# Redesigning a minibinder against a DUF6314 domain-containing protein from Castellaniella sp.

Target sequence: MTASDCDLVDLIWSRLPHITYLVFQAAPGHASRTLWRGRGEAQVSVESTSDTRRFVESGQFWPGDSSVPVAVRNAYLWRRDAASLLLSHERLGRGSPVFLLRLARVDDATLEGGEPHQCALDQYRATLRLTDDGFSLDWVVTGPLKDERLSHHYMMKSIPR

Starting binder: MIDYVVLDIPFPKKHEKLVRDIVEQFKGYGLKAKASYLAENGDRYRIIVPRYPDSDLSDEEFKEIIFSVLALPFFAYRRLEYERRR

Here is the predicted structure of the unmutated complex.
């Protein structure tokens, strides 16, 4: 079976229900004024329907070198069409998704957003990459006061090979 | 029309500088924000973000600034309250 026999969107879609964990890092660039630099981790609970995968993320973030974390939560809604993954944020609560990005295939292991998501004065761009144990989702947020880089590694349960 | 937004953020007091950073970021977008420490069960802060009187911002534009300051990957709002005028 070659990479051309598999649809990357189908493969990632099939992994989404099996995601259980997330590790992430925030490493803002030189132009950013934020103190939000550090690492975090979260459990991921996935609620699936035939057409959706809802990620509920709950965990902790360790700012800088601190050993004292802050609690973090997030919620995303994944949808698809034939050739793309559609990502929304539930920042207004459950059942009120706000569309962020359409992620389309750019190579055998990578989806990218074509048009950045504009929010206020800031642009949000993301790249999704297939990994051995799940996928990564890397964010770049730019604006007059922002230069933020966030990396996320979503992991499935151990799967026998 | 939304006149203000209230954000409740469950941060311990020793991370107050991160809360102050959020307030400063709002100021960078032209929004005056104030934070108060709430010592009820579980440490948390309340941030009140008023909208200027006579502002040209729509409700959607105002909300977008709130969400952009709080950065997509880090926060789910625990409580969003606002007062609407008729």
């Amino acid at each position: 079976m070659t990479a051309s026999d598999c649809d990357l969107v189908d493969l990632i879609w099939s992994r989404l229900p099996h995601i259980t964990y997330l590790v992430f890092q925030a490493a803002p660039g030189h132009a950013s004024r934020t103190l939000w630099r550090g690492r975090g981790e979260a459990q991921v609970s996935v609620e699936s329907t035939s057409d959706t995968r809802r990620f509920v993320e709950s965990g902790q973030f360790w700012p800088g070198d601190s050993s004292v974390p802050v609690a973090v939560r997030n919620a995303y809604l994944w949808r698809r069409d034939a050739a793309s993954l559609l990502l929304s944020h539930e920042r207004l609560g459950r059942g009120s998704p706000v569309f962020l990005l359409r992620l389309a295939r750019v190579d055998d292991a990578t989806l990218e957003g074509g048009e950045p998501h504009q929010c206020a004065l800031d642009q949000y761009r993301a790249t999704l990459r297939l990994t051995d144990d799940g996928f990564s989702l890397d964010w770049v947020v730019t604006g007059p006061l922002k230069d933020e880089r966030l990396s996320h590694h979503y992991m499935m349960k151990s799967i026998p090979r | 029309m939304i006149d203000y937004v209230v954000l409740d953020i469950p941060f311990p007091k020793k991370h107050e500088k991160l809360v102050r950073d959020i307030v400063e970021q709002f100021k960078g977008y032209g929004l005056k924000a104030k934070a108060s420490y709430l010592a009820e069960n579980g440490d948390r802060y309340r941030i009140i973000v008023p909208r200027y009187p006579d502002s040209d911002l729509s409700d959607e534009e105002f909300k977008e600034i709130i969400f952009s300051v709080l950065a997509l990957p880090f926060f789910a709002y625990r409580r969003l309250e606002y007062e609407r005028r008729r």

All structures and outcomes here are computed predictions, and none has been checked by experiment.

## His15→Ser + Phe74→Ile

The His15→Ser + Phe74→Ile variant was predicted to bind less tightly than the starting binder, which remained the working design. Both changes shrank loop side chains. His15 had touched the target's Pro63, Val68 and Val70 and hydrogen-bonded to the Val68 backbone, whereas serine only grazed Val70. Phe74 had covered the target's Phe24, Ala26, Phe61 and Leu150, while isoleucine met Trp36 instead. Either loss could have mattered.

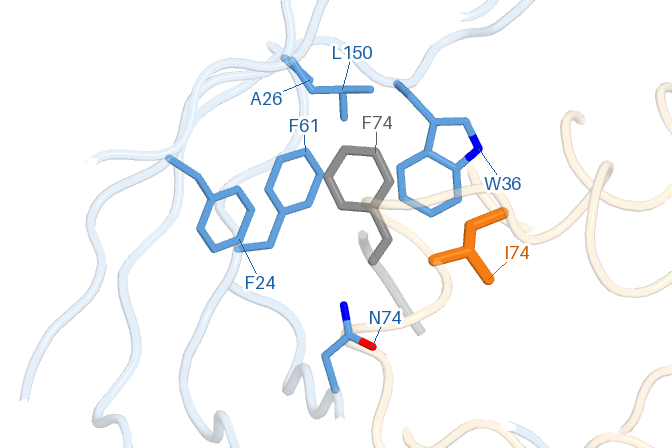
Phe74→Ile, with the old side chain in gray, the new in orange, and target residues including Phe24, Trp36, Phe61 and Leu150 in blue. Each close-up shows one of several predicted models, with close polar atoms joined by dashes; the text follows the consensus of the predictions, so the two can differ.

## Pro10→Trp + Ala71→Lys

In the model, the binder bearing Pro10→Trp + Ala71→Lys performed like the working design and was not kept. Trp10, in a loop, stayed peripheral despite its size. Lys71, replacing a barely engaged loop alanine, gained a salt bridge to the target's Glu148 and a hydrogen bond to Thr34. It also approached the target's Lys146, whose like charge may have offset those gains.

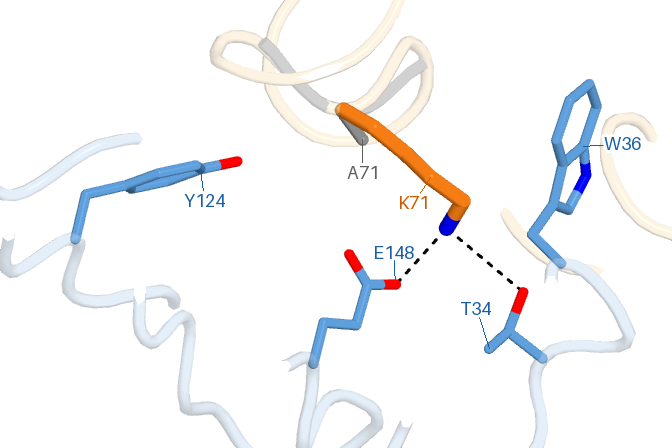
Ala71→Lys near the target's Thr34, Trp36, Tyr124 and Glu148.

## Asp21→Arg + Phe75→Gly + Ala76→Leu

With Asp21→Arg + Phe75→Gly + Ala76→Leu, predicted binding was about the same, and the working design stood. Arg21, in the first helix, lost aspartate's hydrogen bonds to the target's Thr34 and Leu35. The two loop positions traded roles: Gly75 took over backbone pairing with the target's Arg73, and Leu76 took over contact with Trp36, possibly making up for the missing ring.

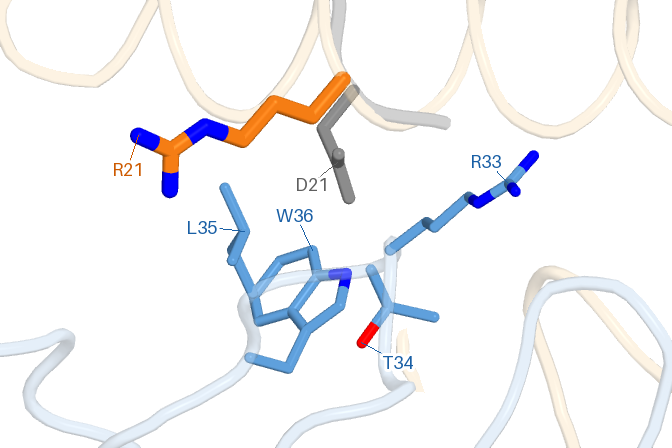
Asp21→Arg beside the target's Arg33, Thr34, Leu35 and Trp36.

## Asp21→Asn + Phe75→Trp

Checked computationally, Asp21→Asn + Phe75→Trp looked like an upgrade and became the working design. Asparagine can donate hydrogen bonds as well as accept them, and Asn21 engaged the target's backbone at both Arg33 and Leu35. Trp75 kept the contact with the target's Trp36, reached Asn74 and paired its backbone with Arg73. The gain, attributable to neither change alone, came even though the binder's Phe74 left its hydrophobic patch.

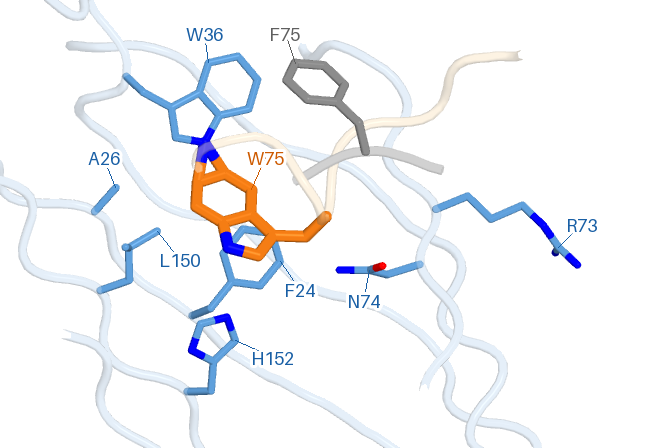
Phe75→Trp among target residues including Trp36, Arg73 and Asn74.

## Tyr29→Trp + Phe67→Tyr

The binder with Tyr29→Trp + Phe67→Tyr was expected to bind as avidly as the working design and was set aside. In the first helix, Trp29 lay against the target's Ala120 and Leu121, giving up Leu145 and tyrosine's hydrogen bond to Asp122. In the second, Tyr67 met the target's Arg91 and Leu92 just as phenylalanine had, its hydroxyl finding no partner.

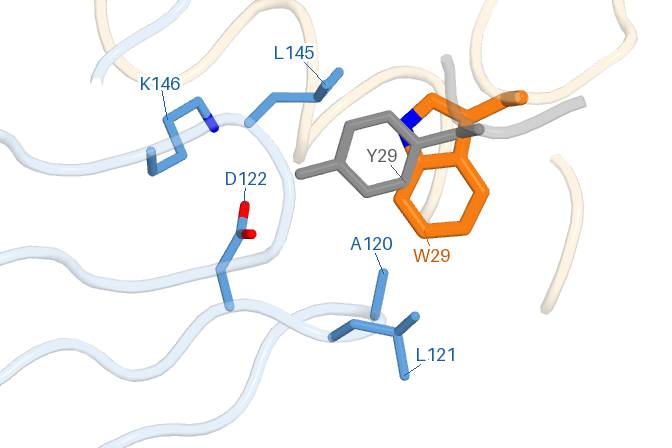
Tyr29→Trp near the target's Ala120, Leu121, Asp122 and Leu145.

## Phe11→Leu + Val69→Lys

The Phe11→Leu + Val69→Lys variant was predicted to bind far less tightly and was dropped. The model could not place it reliably, so no new contacts could be read. Phe11, in a loop, had rested on the target's Trp36 and Val70. Val69, in the second helix, had skimmed the target's Lys146, so a lysine there might have been repelled, though that is conjecture.

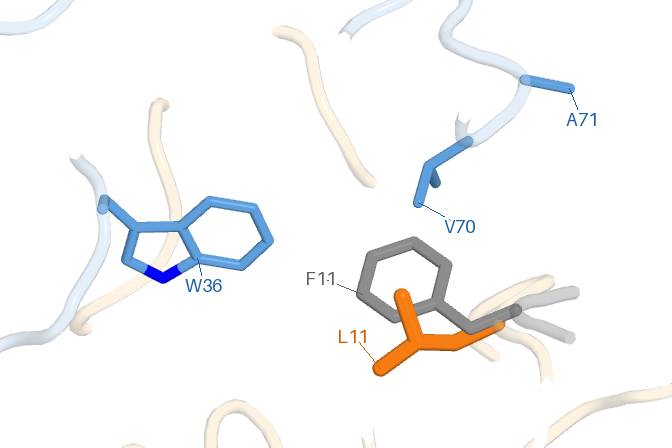
Phe11→Leu with the target's Trp36, Val70 and Ala71.

## Phe74→His + Tyr77→Phe

The binder bearing Phe74→His + Tyr77→Phe matched the working design in the prediction and was not adopted. By now Phe74 offered just a backbone hydrogen bond to the target's Asn74. Histidine touched the target's Phe24 and hydrogen-bonded to His152, while Phe77, in the same loop, lost tyrosine's contact with Arg73. The gain and loss may have cancelled.

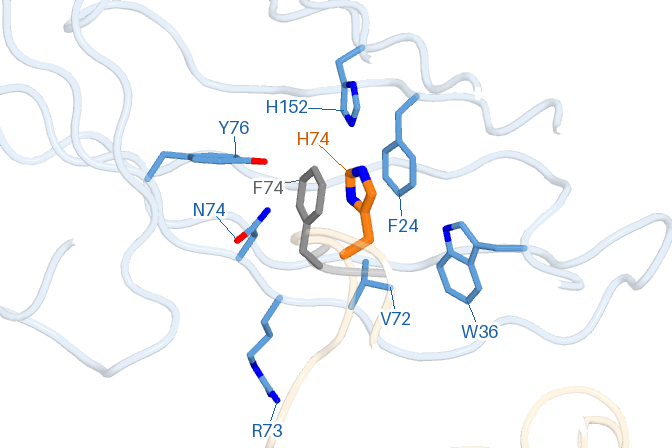
Phe74→His near target residues including Phe24, Asn74 and His152.

## Ile65→Arg + Phe67→Leu

For Ile65→Arg + Phe67→Leu, both in the second helix, modelled binding stayed about level, leaving the working design in place. Ile65 had hardly reached the target's Ala120, and arginine found no lasting partner. Leu67 held the target's Leu92 but let go of Arg91, suggesting that a smaller hydrophobic side chain sufficed in this setting.

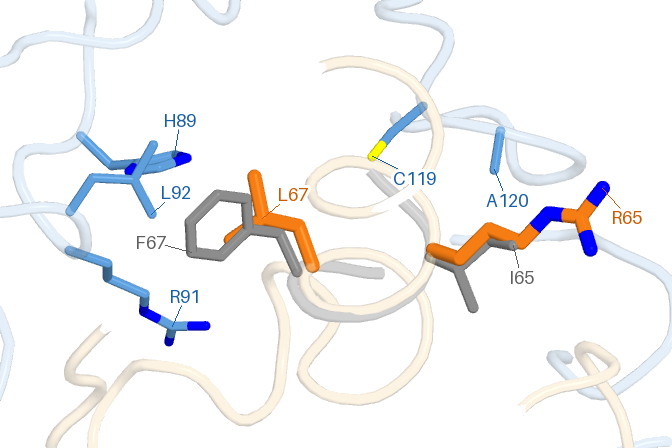
Phe67→Leu + Ile65→Arg with the target's Arg91, Leu92 and Ala120.

## Glu64→Asp + Ser68→Ala + Tyr77→Ala

Computationally, Glu64→Asp + Ser68→Ala + Tyr77→Ala looked like a wash and was not carried forward. In the second helix, Ser68 had hydrogen-bonded to the target's Cys119, Asp122, Tyr124 and Lys146; alanine retained only a backbone bond to Lys146. Ala77 lost the target's Arg73. Asp64 traded glutamate's hold on the target's Ala120 for a salt bridge with Arg91, which perhaps compensated.

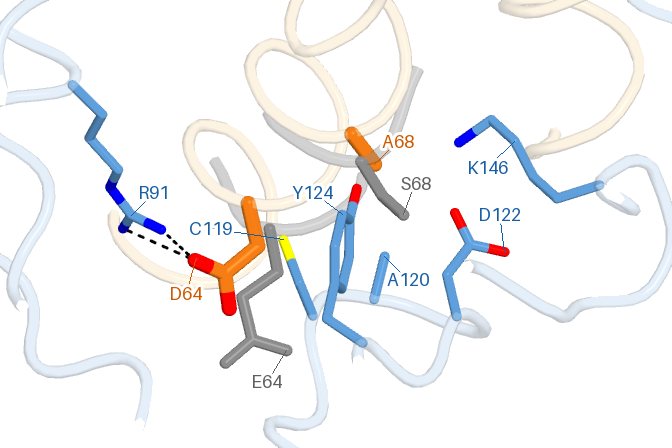
Ser68→Ala + Glu64→Asp with target residues including Arg91, Asp122, Tyr124 and Lys146.

## Glu64→Pro + Ser68→Trp + Tyr77→Leu

The binder with Glu64→Pro + Ser68→Trp + Tyr77→Leu was expected to bind far less avidly and was discarded. Trp68 reached the target's Leu100, Trp139 and Val141 but gave up most of serine's hydrogen bonds. Pro64 lost the bond to the target's Ala120, and Leu77 only brushed Arg73 and Arg91. Since alanine had been tolerated at 68, crowding by tryptophan or helix strain from proline seemed likelier causes than those missing serine bonds.

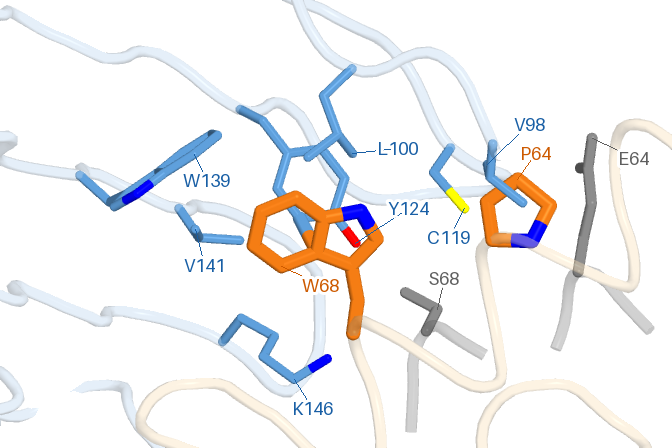
Ser68→Trp + Glu64→Pro with target residues including Leu100, Cys119, Tyr124 and Trp139.

## Phe26→Leu + Trp75→Phe + Ala76→Glu

The Phe26→Leu + Trp75→Phe + Ala76→Glu variant was predicted to bind about as tightly as the working design, which was retained. Position 26, in the first helix, stayed off the target. Phe75 still met the target's Trp36 but lost backbone pairing with Arg73, which Glu76 touched without forming a salt bridge. Tryptophan thus appeared replaceable, at least alongside these changes.

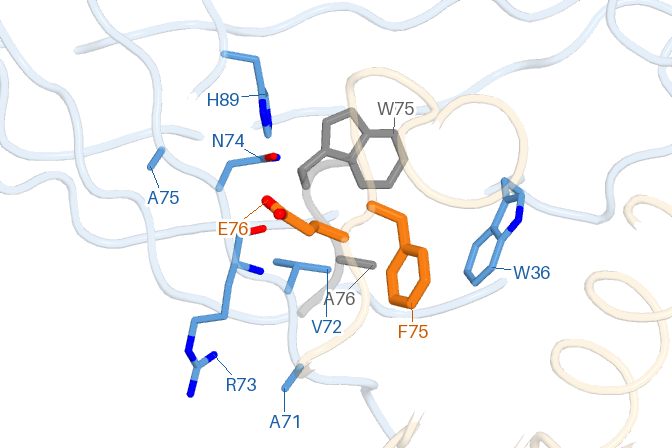
Trp75→Phe + Ala76→Glu near target residues including Trp36, Val72 and Arg73.

## Phe11→Trp + Phe74→Glu

The binder bearing Phe11→Trp + Phe74→Glu performed like the working design in the model and went no further. Trp11 preserved the contacts with the target's Trp36 and Val70 and added a hydrogen bond to its Ala71 backbone. Glu74, like histidine earlier, hydrogen-bonded to the target's His152. Hydrogen bonds must repay the cost of shedding water, which may be why these brought no net gain.

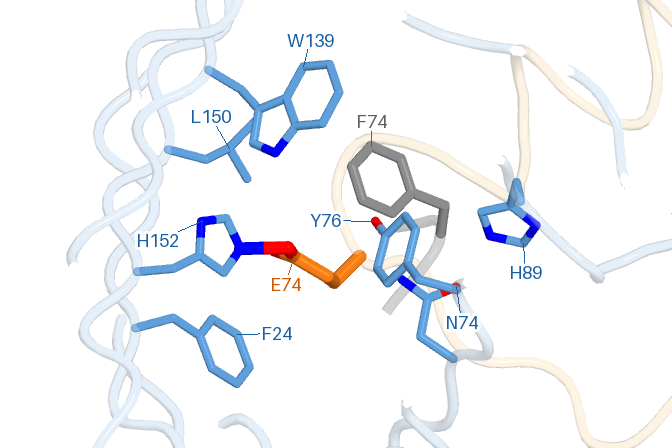
Phe74→Glu among target residues including Phe24, Asn74 and His152.

## Lys17→Pro + Gln25→Ile + Ala76→Gly

With Lys17→Pro + Gln25→Ile + Ala76→Gly, predicted binding improved, and all three changes entered the working design. In the first helix, Ile25 replaced glutamine's hydrogen bond to the target's Arg33 backbone with nonpolar contact against Arg33 and Thr34, while still touching Leu145. Pro17 loosened lysine's contact with the target's Leu35. Gly76 made little contact, but its flexibility may have let the loop settle, as Leu72 reached the target's Trp139 and Trp75 its Tyr124.

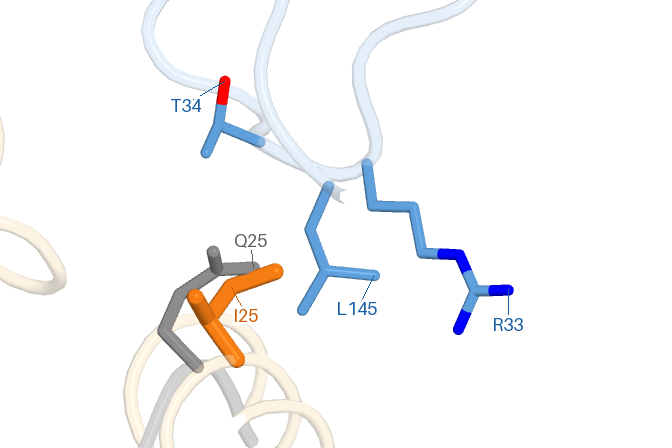
Gln25→Ile with the target's Arg33, Thr34 and Leu145.

## Phe11→Ile + Leu70→Phe + Ala71→Phe

Evaluated computationally, Phe11→Ile + Leu70→Phe + Ala71→Phe looked neutral and was not kept. Ile11 held the target's Val70 but lost Trp36, and Phe70, in the second helix, stayed clear of the target. Phe71 left alanine's spot at the target's Trp36 for a pocket formed by His89, Leu100, Tyr124 and Trp139. Meanwhile Trp75 lost the target's His89, hinting that the two rings competed for one site.

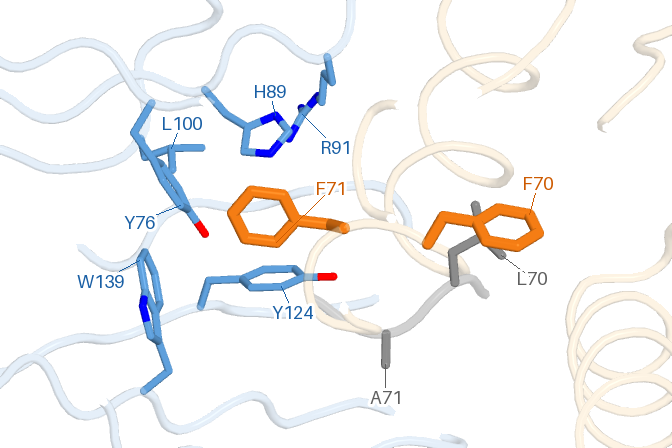
Ala71→Phe + Leu70→Phe, with the old binder overlaid on the new pose, near the target's His89, Leu100, Tyr124 and Trp139.

## Tyr29→Phe + Lys63→Leu + Phe67→Leu

The binder with Tyr29→Phe + Lys63→Leu + Phe67→Leu was expected to bind far less avidly, so the working design stood. Phe29 lacked the hydroxyl that had bonded to the target's Asp122. In the second helix, Leu63 lost the target's Leu92 and Leu67 lost Arg91. Asn21 also slipped from the target's Thr34 and Leu35. Earlier variants had tolerated both Leu67 and loss of the Asp122 bond, so the cause may have been the change at 63 or the accumulated losses.

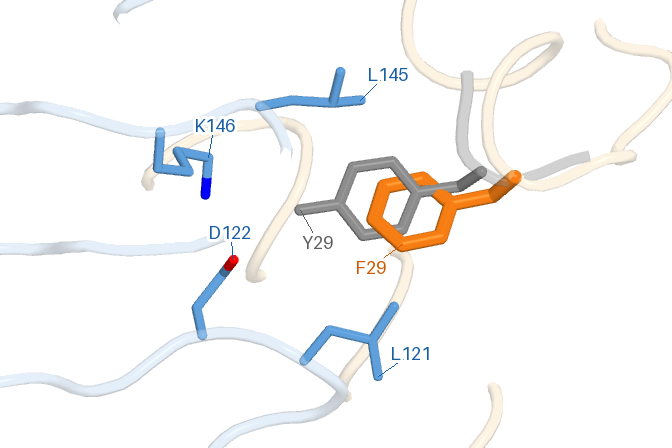
Tyr29→Phe beside the target's Leu121, Asp122, Leu145 and Lys146.

## Ser58→Thr + Ala71→Gly + Pro73→Leu

The Ser58→Thr + Ala71→Gly + Pro73→Leu variant was predicted to bind more tightly and became the working design. Leu73 kept proline's contacts with the target's Phe24, Leu150 and Asn74 and extended to Phe61, covering much of the patch that Phe74 had once occupied. Gly71 gave up the target's Trp36, and Thr58, in another loop, made no contact. Fuller hydrophobic coverage was a plausible reason, although Leu73 was never tried alone.

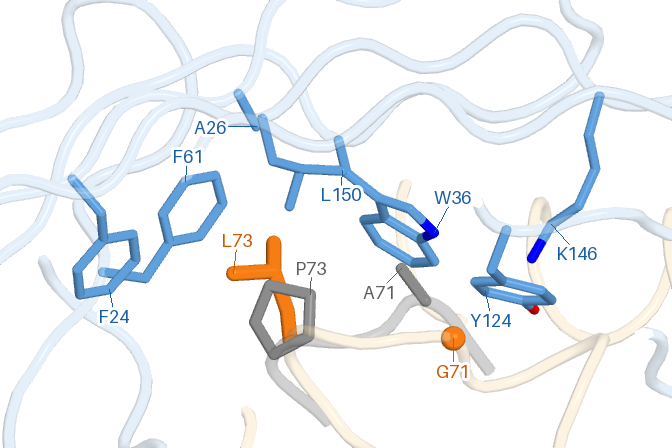
Pro73→Leu + Ala71→Gly with target residues including Phe24, Trp36, Phe61 and Leu150.

## Tyr4→Lys + Asn41→Gly + Glu64→Asp

The binder bearing Tyr4→Lys + Asn41→Gly + Glu64→Asp underperformed the working design in the prediction and was dropped. Asp64 again exchanged the hydrogen bond to the target's Ala120 for a salt bridge with Arg91, and Tyr77 lost the target's Ala71. Position 4, in the first strand, and position 41, in a loop, touched the target neither before nor after. The contacts did not clearly explain the decline.

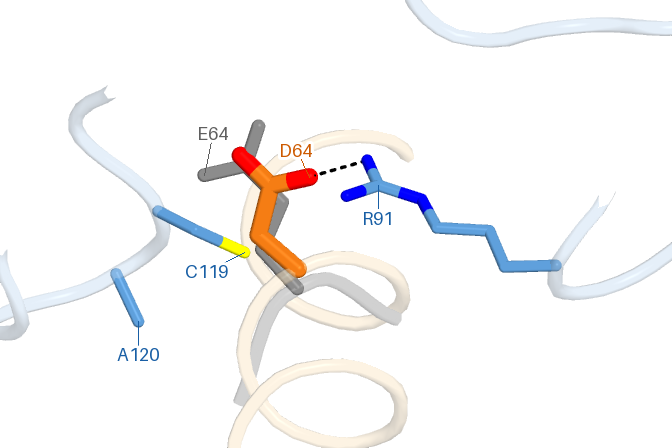
Glu64→Asp with the target's Arg91, Cys119 and Ala120.

## Asp3→Glu + Glu64→Asp + Val69→Gly

For Asp3→Glu + Glu64→Asp + Val69→Gly, modelled binding was about the same, and the working design was unchanged. Glu3, in the first strand, stayed off the target, and Gly69 skimmed its Lys146 as valine had. Asp64 made the same salt bridge, while Ser68 lost its hydrogen bonds to the target's Cys119 and Tyr124. Because Asp64 was tolerated here, the preceding decline more likely involved Lys4 or Gly41, perhaps through the binder's own fold.

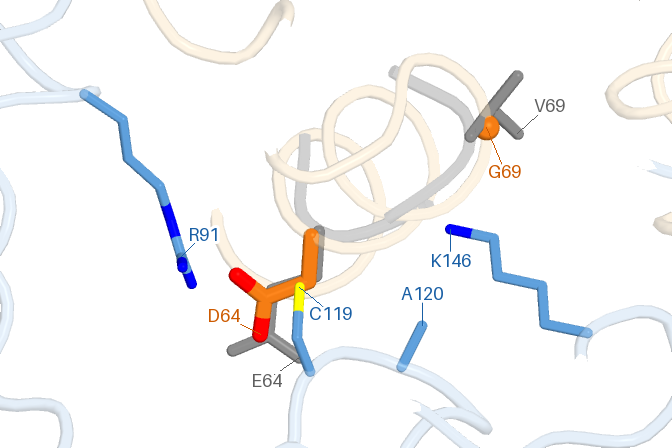
Glu64→Asp + Val69→Gly with the target's Arg91, Cys119, Ala120 and Lys146.

## The resulting design

The best design carried Lys17→Pro + Asp21→Asn + Gln25→Ile + Ser58→Thr + Ala71→Gly + Pro73→Leu + Phe75→Trp + Ala76→Gly. It was predicted to bind far better than the starting binder, with a confidently modelled interface.

Final binder: MIDYVVLDIPFPKKHEPLVRNIVEIFKGYGLKAKASYLAENGDRYRIIVPRYPDSDLTDEEFKEIIFSVLGLLFWGYRRLEYERRR

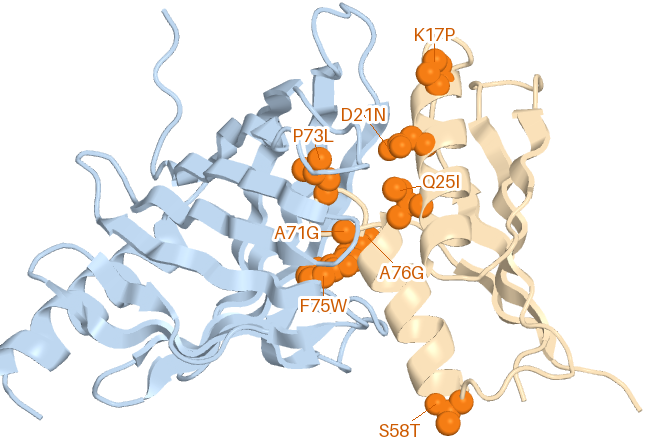
The final complex, with the target in pale blue, the binder in pale orange and the side chains that differ from the start as orange spheres.

## What this target wants from a binder

The predictions favored hydrophobic loop residues against the target's strands: Leu72 at Tyr124, Trp139 and Leu150; Leu73 at Phe24, Phe61 and Leu150; and Trp75 at His89, Arg91, Leu100 and Tyr124. Glycines at binder positions 71 and 76 accompanied the gains, though no change was tested alone.

Along the first helix, they favored a neutral amide at 21 for the target's Arg33 and Leu35 backbone, a branched hydrophobic residue at 25, and tyrosine or tryptophan at 29 near the target's Leu121. The second helix was suited by an acid at 64, a hydrophobic side chain at 67 against the target's Leu92, and a small residue at 68. The binder's His15 and Leu18 held the region around the target's Pro63.

The combinations most disfavored were Leu11 with Lys69, Pro64 with Trp68 and Leu77, and Phe29 with Leu63 and Leu67. Ser15 with Ile74, and Lys4 with Gly41 and Asp64, were also predicted to weaken binding. Added salt bridges never came with a predicted gain, so the models favored fitting hydrophobic patches and satisfying the target's backbone over adding charge.